The target is a bacterial protein containing a C-terminal domain of the kind found in the transcription elongation factors GreA and GreB. The site combines hydrophobic side chains from its strands and a short helix with surrounding loops and charged residues. The binder is a helical miniprotein of 79 residues.

Target sequence: MKYKPNNKNGGNNMENKEIFMVEDDVNLIKKMTSDNGSVYGSNRKYFEQLIKEVSRATVIKKEQAPAGLVRINSKVEIIDEQSGEKTIFKLVLPQEASPDDDKVSVLAPIGTAVIGYRENDVIEWKVPLGIMRIRLNKVENP

Starting binder: QAEKIVNVSGMSPEAKALYRALVFGSPLDEENREEIKRYLRKRAADGLVELLESLEDMDADDVEDALVDELKRLVEEAQ

The predicted pose of the binder on its target:
Amino acid sequence: MKYKPNNKNGGNNMENKEIFMVEDDVNLIKKMTSDNGSVYGSNRKYFEQLIKEVSRATVIKKEQAPAGLVRINSKVEIIDEQSGEKTIFKLVLPQEASPDDDKVSVLAPIGTAVIGYRENDVIEWKVPLGIMRIRLNKVENP
Amino acid sequence: QAEKIVNVSGMSPEAKALYRALVFGSPLDEENREEIKRYLRKRAADGLVELLESLEDMDADDVEDALVDELKRLVEEAQ
């Protein structure tokens, strides 16, 4: 019998779907974590969650990226499946994040939840108050 | 026990603003907190700005816990 990995990760993706990342994004995320970009405390857990997603991703070249793959700098429309509300944002590196400009950091809970998934995927992610269930309704790649 | 799926459509504007700040605007390092305060001021959530200011010397995990507690309070208030 094969050892089952411990998949309790507190607030990470509740579905263990296969994800894909372009090589450039993997390199950017690894550089970001090595550049001492985290502050003591809660930033550490967000970095760890993001690295966990990156580590399980199938790495592909940009030329092999399917249409609708969420990448850094993708414009993403999500639908909250419980409320039907749509949110549109650009997924960016942390230093480019701007709530007023709808630019969401890859380190934010929603950013980590969506990177590497594809248009039409449904994602469940642990958030304050419970679980956020969203559909990737539209993805525009950079 | 299974956690509940969050339904944002029943939240007050202040609760929704805080929820979105936590979900879309984290992590709450010092620079990001200033961005979040500006965001909240534009949404007339001055009570949340005051809360964030009262927490400025706290550890980031404690700030997040306090904001989650306030979110729970705001959601219960609307019931």
């Amino acid at each position: 019998m094969k050892y089952k990995p411990n998949n309790k990760n507190g607030g990470n993706n509740m579905e263990n779907k296969e994800i894909f990342m372009v090589e450039d994004d993997v390199n950017l995320i690894k550089k970001m974590t090595s550049d001492n970009g985290s502050v003591y405390g809660s930033n550490r857990k967000y970095f760890e969650q993001l690295i966990k997603e990156v580590s399980r991703a199938t790495v592909i070249k940009k030329e092999q990226a399917p249409a609708g793959l969420v990448r850094i700098n993708s414009k993403v429309e999500i639908i909250d499946e419980q409320s039907g509300e749509k949110t549109i944002f650009k997924l960016v590196l942390p230093q480019e994040a701007s709530p007023d400009d709808d630019k969401v950091s890859v380190l934010a809970p929603i950013g980590t939840a969506v990177i590497g998934y594809r248009e039409n995927d449904v994602i469940e992610w642990k958030v304050p108050l419970g679980i956020m269930r969203i559909r990737l309704n539209k993805v525009e790649n950079p | 026990q299974a956690e509940k799926i969050v339904n944002v459509s029943g939240m007050s504007p202040e609760a929704k603003a805080l929820y979105r700040a936590l979900v879309f605007g984290s992590p709450l390092d010092e620079e990001n907190r200033e961005e979040i305060k500006r965001y909240l001021r534009k949404r007339a959530a001055d009570g949340l700005v005051e809360l964030l200011e009262s927490l400025e010397d706290m550890d980031a995990d404690d700030v997040e816990d306090a904001l989650v507690d306030e979110l729970k309070r705001l959601v219960e208030e609307a019931q």

All structures and outcomes here come from computed models of the complex, with nothing measured. Each step is compared with the parent, the best design up to that point, and swaps are always in the binder.

We begin with Glu3 to Tyr, Glu35 to Thr and Val75 to Met, which together are predicted to be damaging. In the N-terminal loop, Glu3 forms a salt bridge with target Lys126 and rests on Ile131; tyrosine gives up the bridge and only grazes Ile131. Thr35 sits closer to target Ser98 and Pro99, binder Arg38 gains a bridge to target Asp100, and Met75 remains peripheral. The lost charge pair may outweigh those gains.

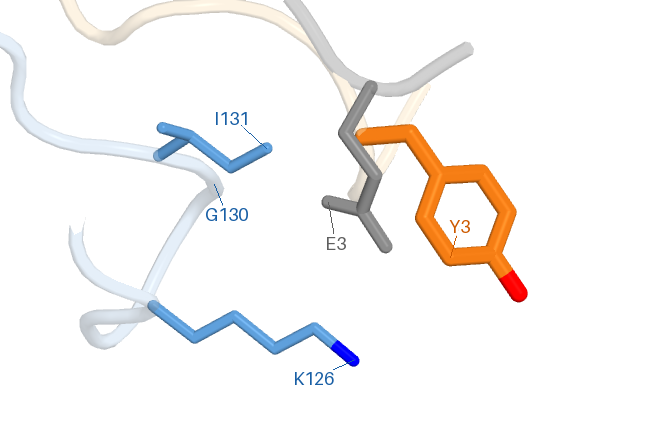
Glu3 to Tyr near target Lys126 and Ile131, with the old side chain gray, the new one orange and target residues blue. Here and below, any dashes link polar atoms that lie close in one sampled model; only those that persist from model to model count as bonds in the text.

Ile5 to Arg, Val6 to Lys and Glu64 to Leu are predicted to be severely damaging, leaving no reliable placement for the binder. In the parent, Ile5 lies against target Gln82 and Arg133, while Val6 covers Leu129 and Gly130 and pairs its backbone with Ile131. Glu64, in helix 4, engages target Lys45 and Tyr46 through its carboxylate. Charging the greasy positions and stripping the charged one could each do harm.

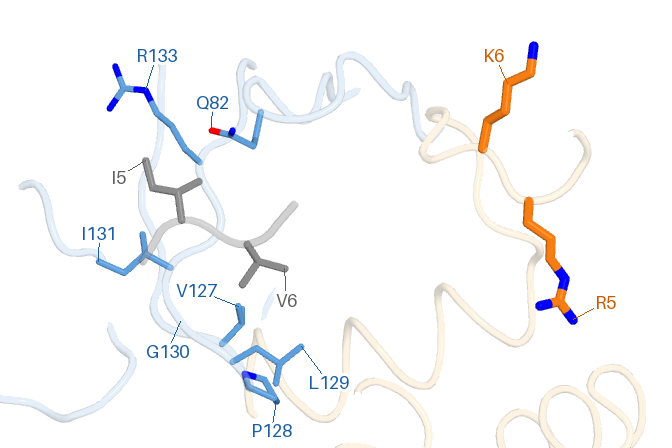
Ile5 to Arg and Val6 to Lys, overlaid on the parent's pose beside target Gln82, Leu129, Ile131 and Arg133.

Combining Pro27 to Glu, Glu35 to Gln and Leu71 to Asp is predicted to be highly damaging, and the binder's position becomes uncertain. Pro27 normally nestles against target Asn43, Tyr46 and Leu107, and Leu71 against target Leu129. Carboxylates are costly to bury on such surfaces, making these two likelier culprits than the mild change at 35.

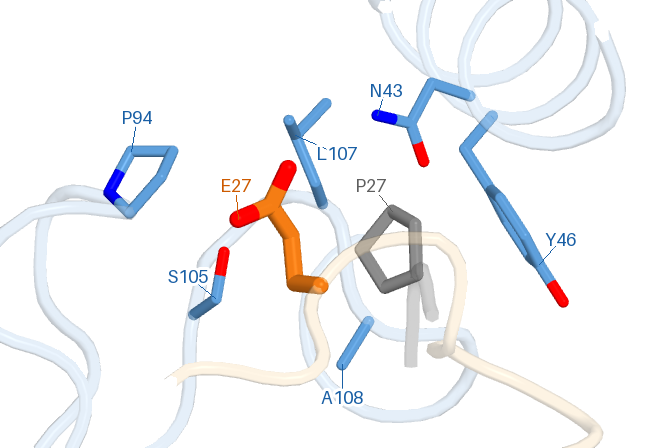
Pro27 to Glu, overlaid on the parent's pose near target Asn43, Tyr46 and Leu107.

Glu35 to Lys, on its own, is predicted to be advantageous. From helix 2, the glutamate only brushes target Ser98 and Pro99, whereas lysine lays its chain on Pro99 and hydrogen-bonds to the backbone of Ala97. Binder Arg38 also picks up the bridge to target Asp100. A long, positive side chain seems well suited to this loop's carbonyls and nearby acid. This design becomes the parent.

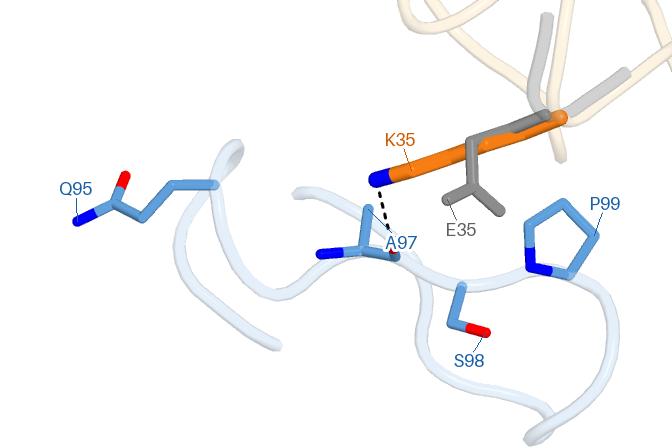
Glu35 to Lys beside target Gln95, Ala97, Ser98 and Pro99.

Next come Asn7 to Arg and Tyr39 to Phe, a pair predicted to be damaging. Both keep their partners, target Gln82 and Pro99 respectively, so the local contacts explain little. Helix 4 gains some packing, but binder Lys16 loses its salt bridge with target Glu85, which may contribute.

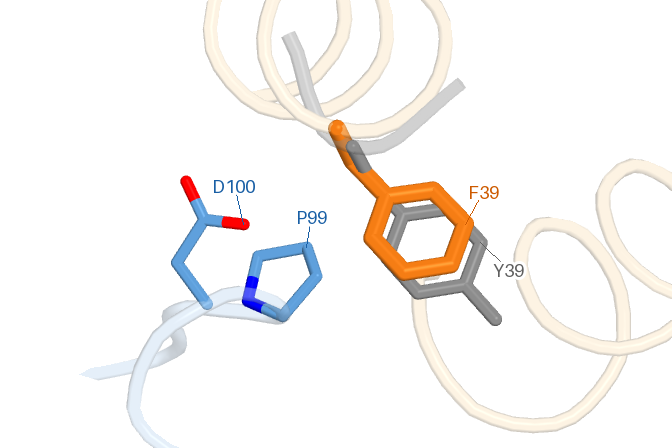
Tyr39 to Phe next to target Pro99 and Asp100.

For Tyr19 to Leu with Phe24 to Asn, the prediction is severely damaging, with no dependable complex. Both sit in helix 1. Tyr19 leans on target Val127, and Phe24 fills a largely hydrophobic pocket lined by Ile78, Thr87, Phe89, Val104 and Ile110. A small polar amide is a poor substitute there, although the swap at 19 may share the blame.

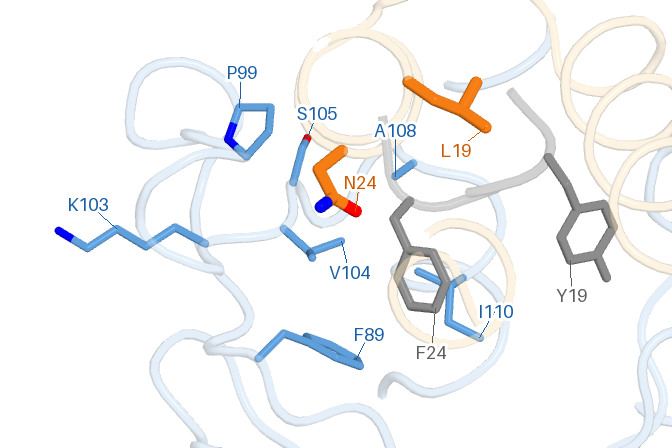
Tyr19 to Leu and Phe24 to Asn, overlaid on the parent's pose with target Phe89, Val104 and Ile110.

Tyr19 to Trp, Tyr39 to Ile and Ala60 to Val are predicted to be damaging as a set. The larger ring at 19 moves from target Val127 to Met132, and binder Val23 loses its own contact with Met132, suggesting competition for space. Ile39 touches target Asp100 as well as Pro99, and Val60 shifts from target Ser42 to Gly41. Binder Ile5 also lets go of target Arg133, and binder Arg20 loses a bridge to target Glu85.

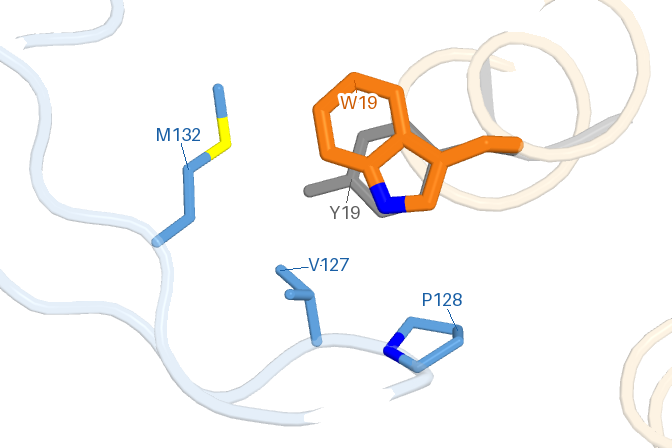
Tyr19 to Trp among target Val127, Pro128 and Met132.

With Ile5 to Leu, Val23 to Pro and Pro27 to Lys, the result is predicted to be very damaging, and no convincing pose emerges. The parent's Val23 rests on target Val127 and Met132 and makes a backbone hydrogen bond with Ile110. Proline tends to distort a helix and could upset all of this, while Lys27 removes the ring that fits against target Leu107. The conservative swap at 5 is less suspect.

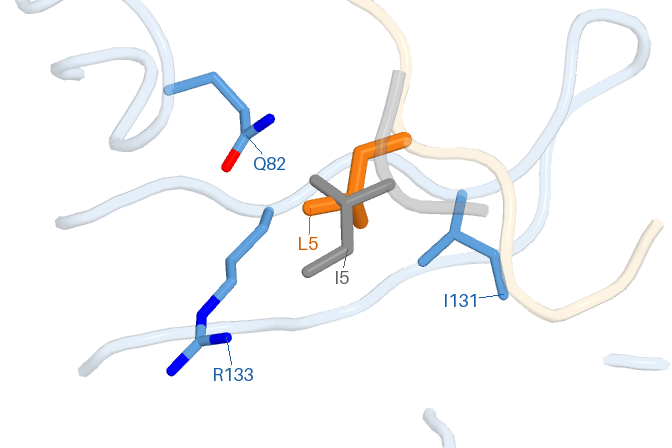
Ile5 to Leu beside target Gln82, Ile131 and Arg133.

Arg38 to Ala, Lys42 to Arg and Leu71 to Phe make a combination predicted to be damaging. Ala38 cannot bridge to target Asp100, though Arg42 preserves the lysine's bridge to it. Phe71 spreads from target Leu129 onto Pro128, but binder Leu22 loses Pro128, so the added bulk may simply displace a neighbor. The bridge from binder Arg20 to target Glu85 goes too.

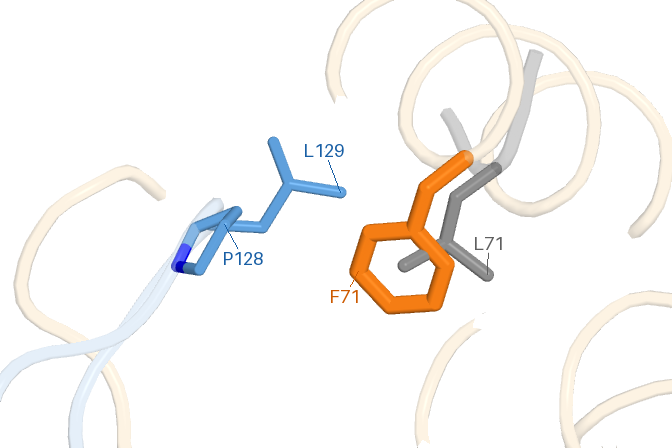
Leu71 to Phe against target Pro128 and Leu129.

The pairing of Lys4 to Glu and Tyr39 to His is predicted to be advantageous. Position 4 keeps its backbone hydrogen bond with target Ile131. Histidine retains the tyrosine's contact with target Pro99 and adds packing and a hydrogen bond to Asp100, a bond that neither Phe nor Ile offers. That is the most visible gain, though the charge reversal at 4 may also help. Despite losing the bridge from binder Arg20 to target Glu85, this is the new parent.

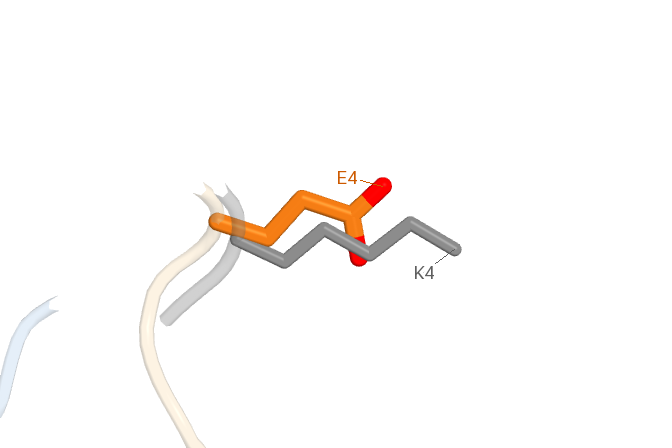
Lys4 to Glu, with no target residue near enough to be drawn.

Leu22 to Tyr and Asp29 to Asn are predicted to be strongly damaging, with the docking left unresolved. Leu22 sits against target Pro128, where a longer ring with a polar tip may not fit. Asp29 only skims target Ser42 and Asn43, but its charge could matter to the binder's own loop.

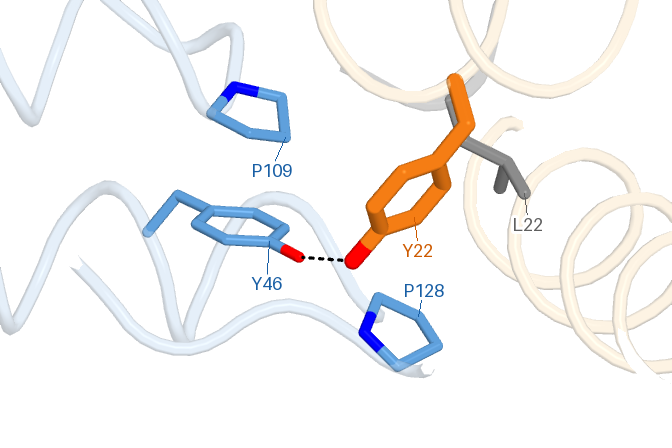
Leu22 to Tyr near target Tyr46, Pro109 and Pro128.

Ser9 to Tyr, Asp29 to His and Ile36 to Ser give a design in which the changes are predicted to be severely damaging; the binder finds no credible pose. The original residues make only glancing contact, with target Ser83, Ser42 and Asn43, and Pro99 respectively, so the interface hardly explains this. Losing Ile36 might loosen the binder's own core.

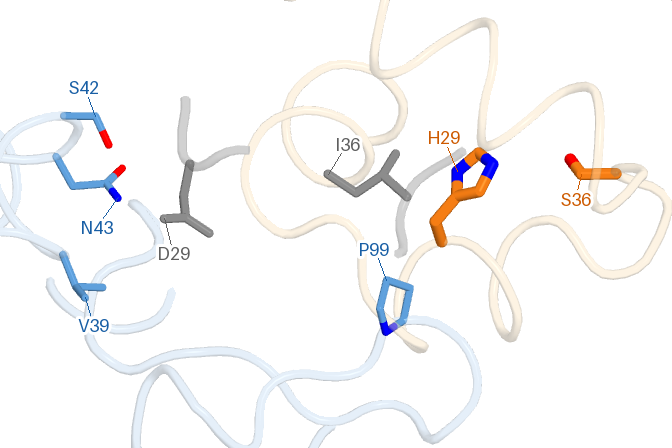
Asp29 to His and Ile36 to Ser, overlaid on the parent's pose near target Ser42, Asn43 and Pro99.

The single swap Asn7 to Asp is predicted to be tolerated, with essentially no change. The two side chains have nearly the same shape and both lie against target Gln82, so a negative charge seems to matter little here. The parent stays.

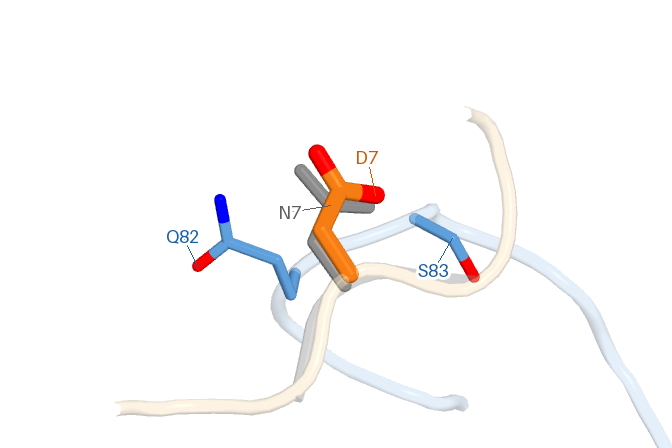
Asn7 to Asp beside target Gln82 and Ser83.

Glu4 to Ile plus Asn32 to Val is predicted to be highly damaging. Ile4 keeps the backbone bond to target Ile131, while Val32 gives up the asparagine's faint contact with target Pro94 and Ala97. The larger changes lie elsewhere: binder Ile5, Leu22 and Val23 lose target Arg133, Pro128 and Val127 respectively, although binder Lys72 gains Leu129. The binder may be seated differently, for reasons these contacts leave open.

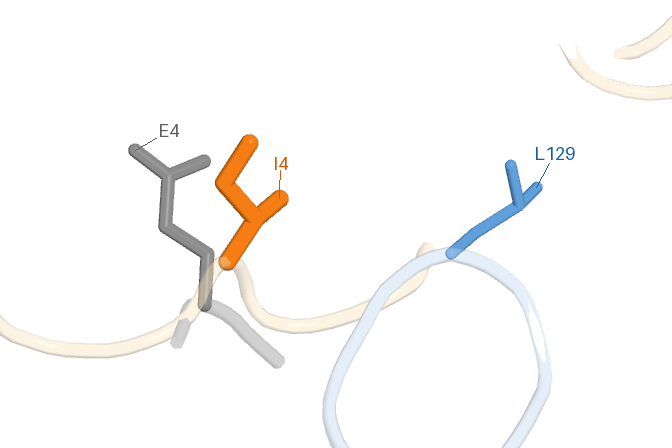
Glu4 to Ile near target Leu129.

Together, Gln1 to Asn, Ser26 to Gly and Lys72 to Arg are predicted to be advantageous. Arg72, in helix 4, settles onto target Leu129, which the lysine only grazes, and Asn1 now brushes it too. Gly26 stays lightly in touch with target Ser105 and Ala108 but leaves Leu107, and binder Ile5 loses target Arg133. Better cover of Leu129 or an easier turn at glycine could be responsible. All three swaps carry forward.

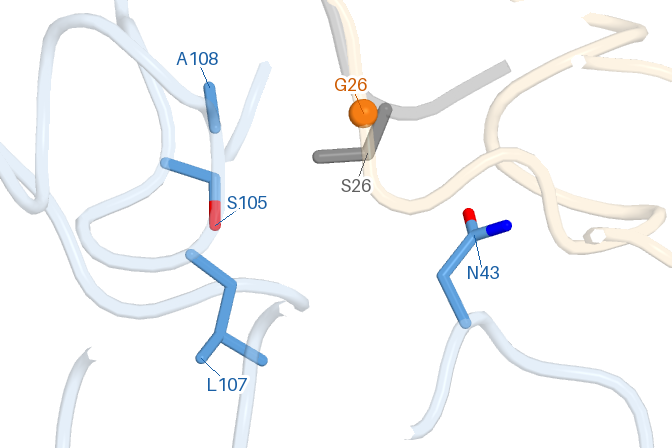
Ser26 to Gly near target Ser105, Leu107 and Ala108.

Glu30 to Lys with Leu71 to Ala is predicted to be tolerated, about level with the parent, which is retained. Position 30 has no lasting target contact in either form. Alanine still reaches target Leu129, and binder Tyr19 now joins it there, perhaps making up for the smaller side chain.

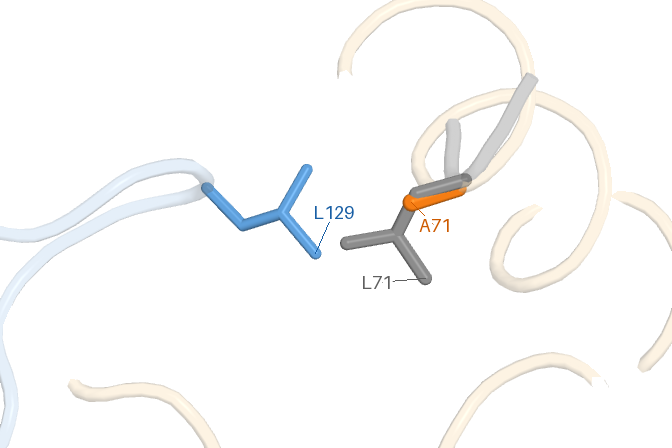
Leu71 to Ala beside target Leu129.

Phe24 to Leu and Pro27 to His are predicted to be severely damaging. Leucine keeps target Thr87 and Ile110 but no longer reaches Ile78, Phe89 or Val104. His27 holds on to target Leu107 and adds Pro94. The underfilled pocket is the likelier cause, suggesting that hydrophobicity without the ring's size is not enough.

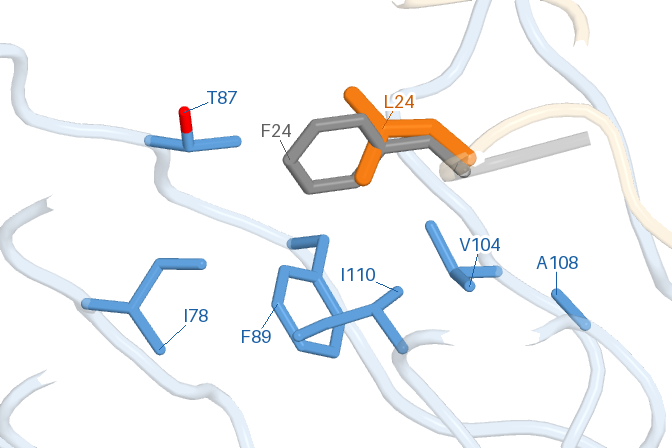
Phe24 to Leu among target Ile78, Thr87, Phe89, Val104 and Ile110.

The best design overall carries Gln1 to Asn, Lys4 to Glu, Ser26 to Gly, Glu35 to Lys, Tyr39 to His and Lys72 to Arg. Its modelled interface is confident, and it is predicted to be far better than the start.

Final binder: NAEEIVNVSGMSPEAKALYRALVFGGPLDEENREKIKRHLRKRAADGLVELLESLEDMDADDVEDALVDELRRLVEEAQ

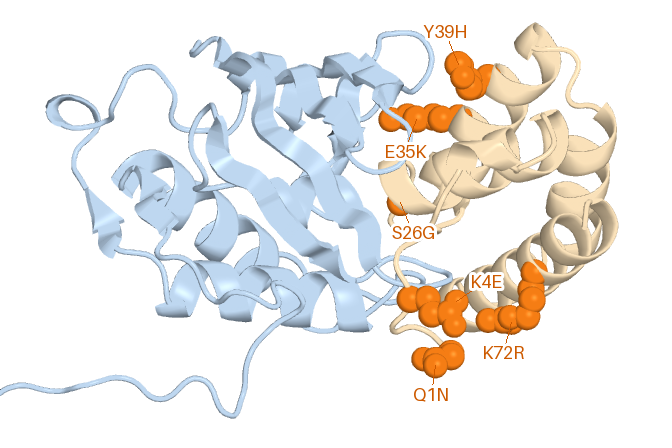
The final complex, with the target pale blue, the binder pale orange and side chains that differ from the start as orange spheres.

The predictions favor a hydrophobic center on helix 1: Phe24 filling the pocket around target Phe89 and Ile110, with Tyr19, Leu22 and Val23 covering target Val127, Pro128 and Met132. Beside it, binder residues 4 and 6 pair their backbones with target Ile131, Ile5 and Val6 supply nonpolar packing, and Pro27 rests on target Leu107. Target Leu129 is well served by Arg72 and a modest nonpolar residue at 71.

Around that center, the models prefer positive or hydrogen-bonding side chains facing the target's Gln95 to Asp100 stretch, namely Lys35, His39 and Lys42; only Lys35 shows a benefit in isolation. The best design also keeps binder Lys16 paired with target Glu85 and binder Glu64 with target Lys45. Positions 7 and 30 appear open to a change of charge. The swaps to avoid, with the caution that they are seen only in combinations, are those that shrink Phe24, add bulk at 19 or 22, put proline at 23, replace Pro27 or Asp29, or bring charge onto the hydrophobic contacts.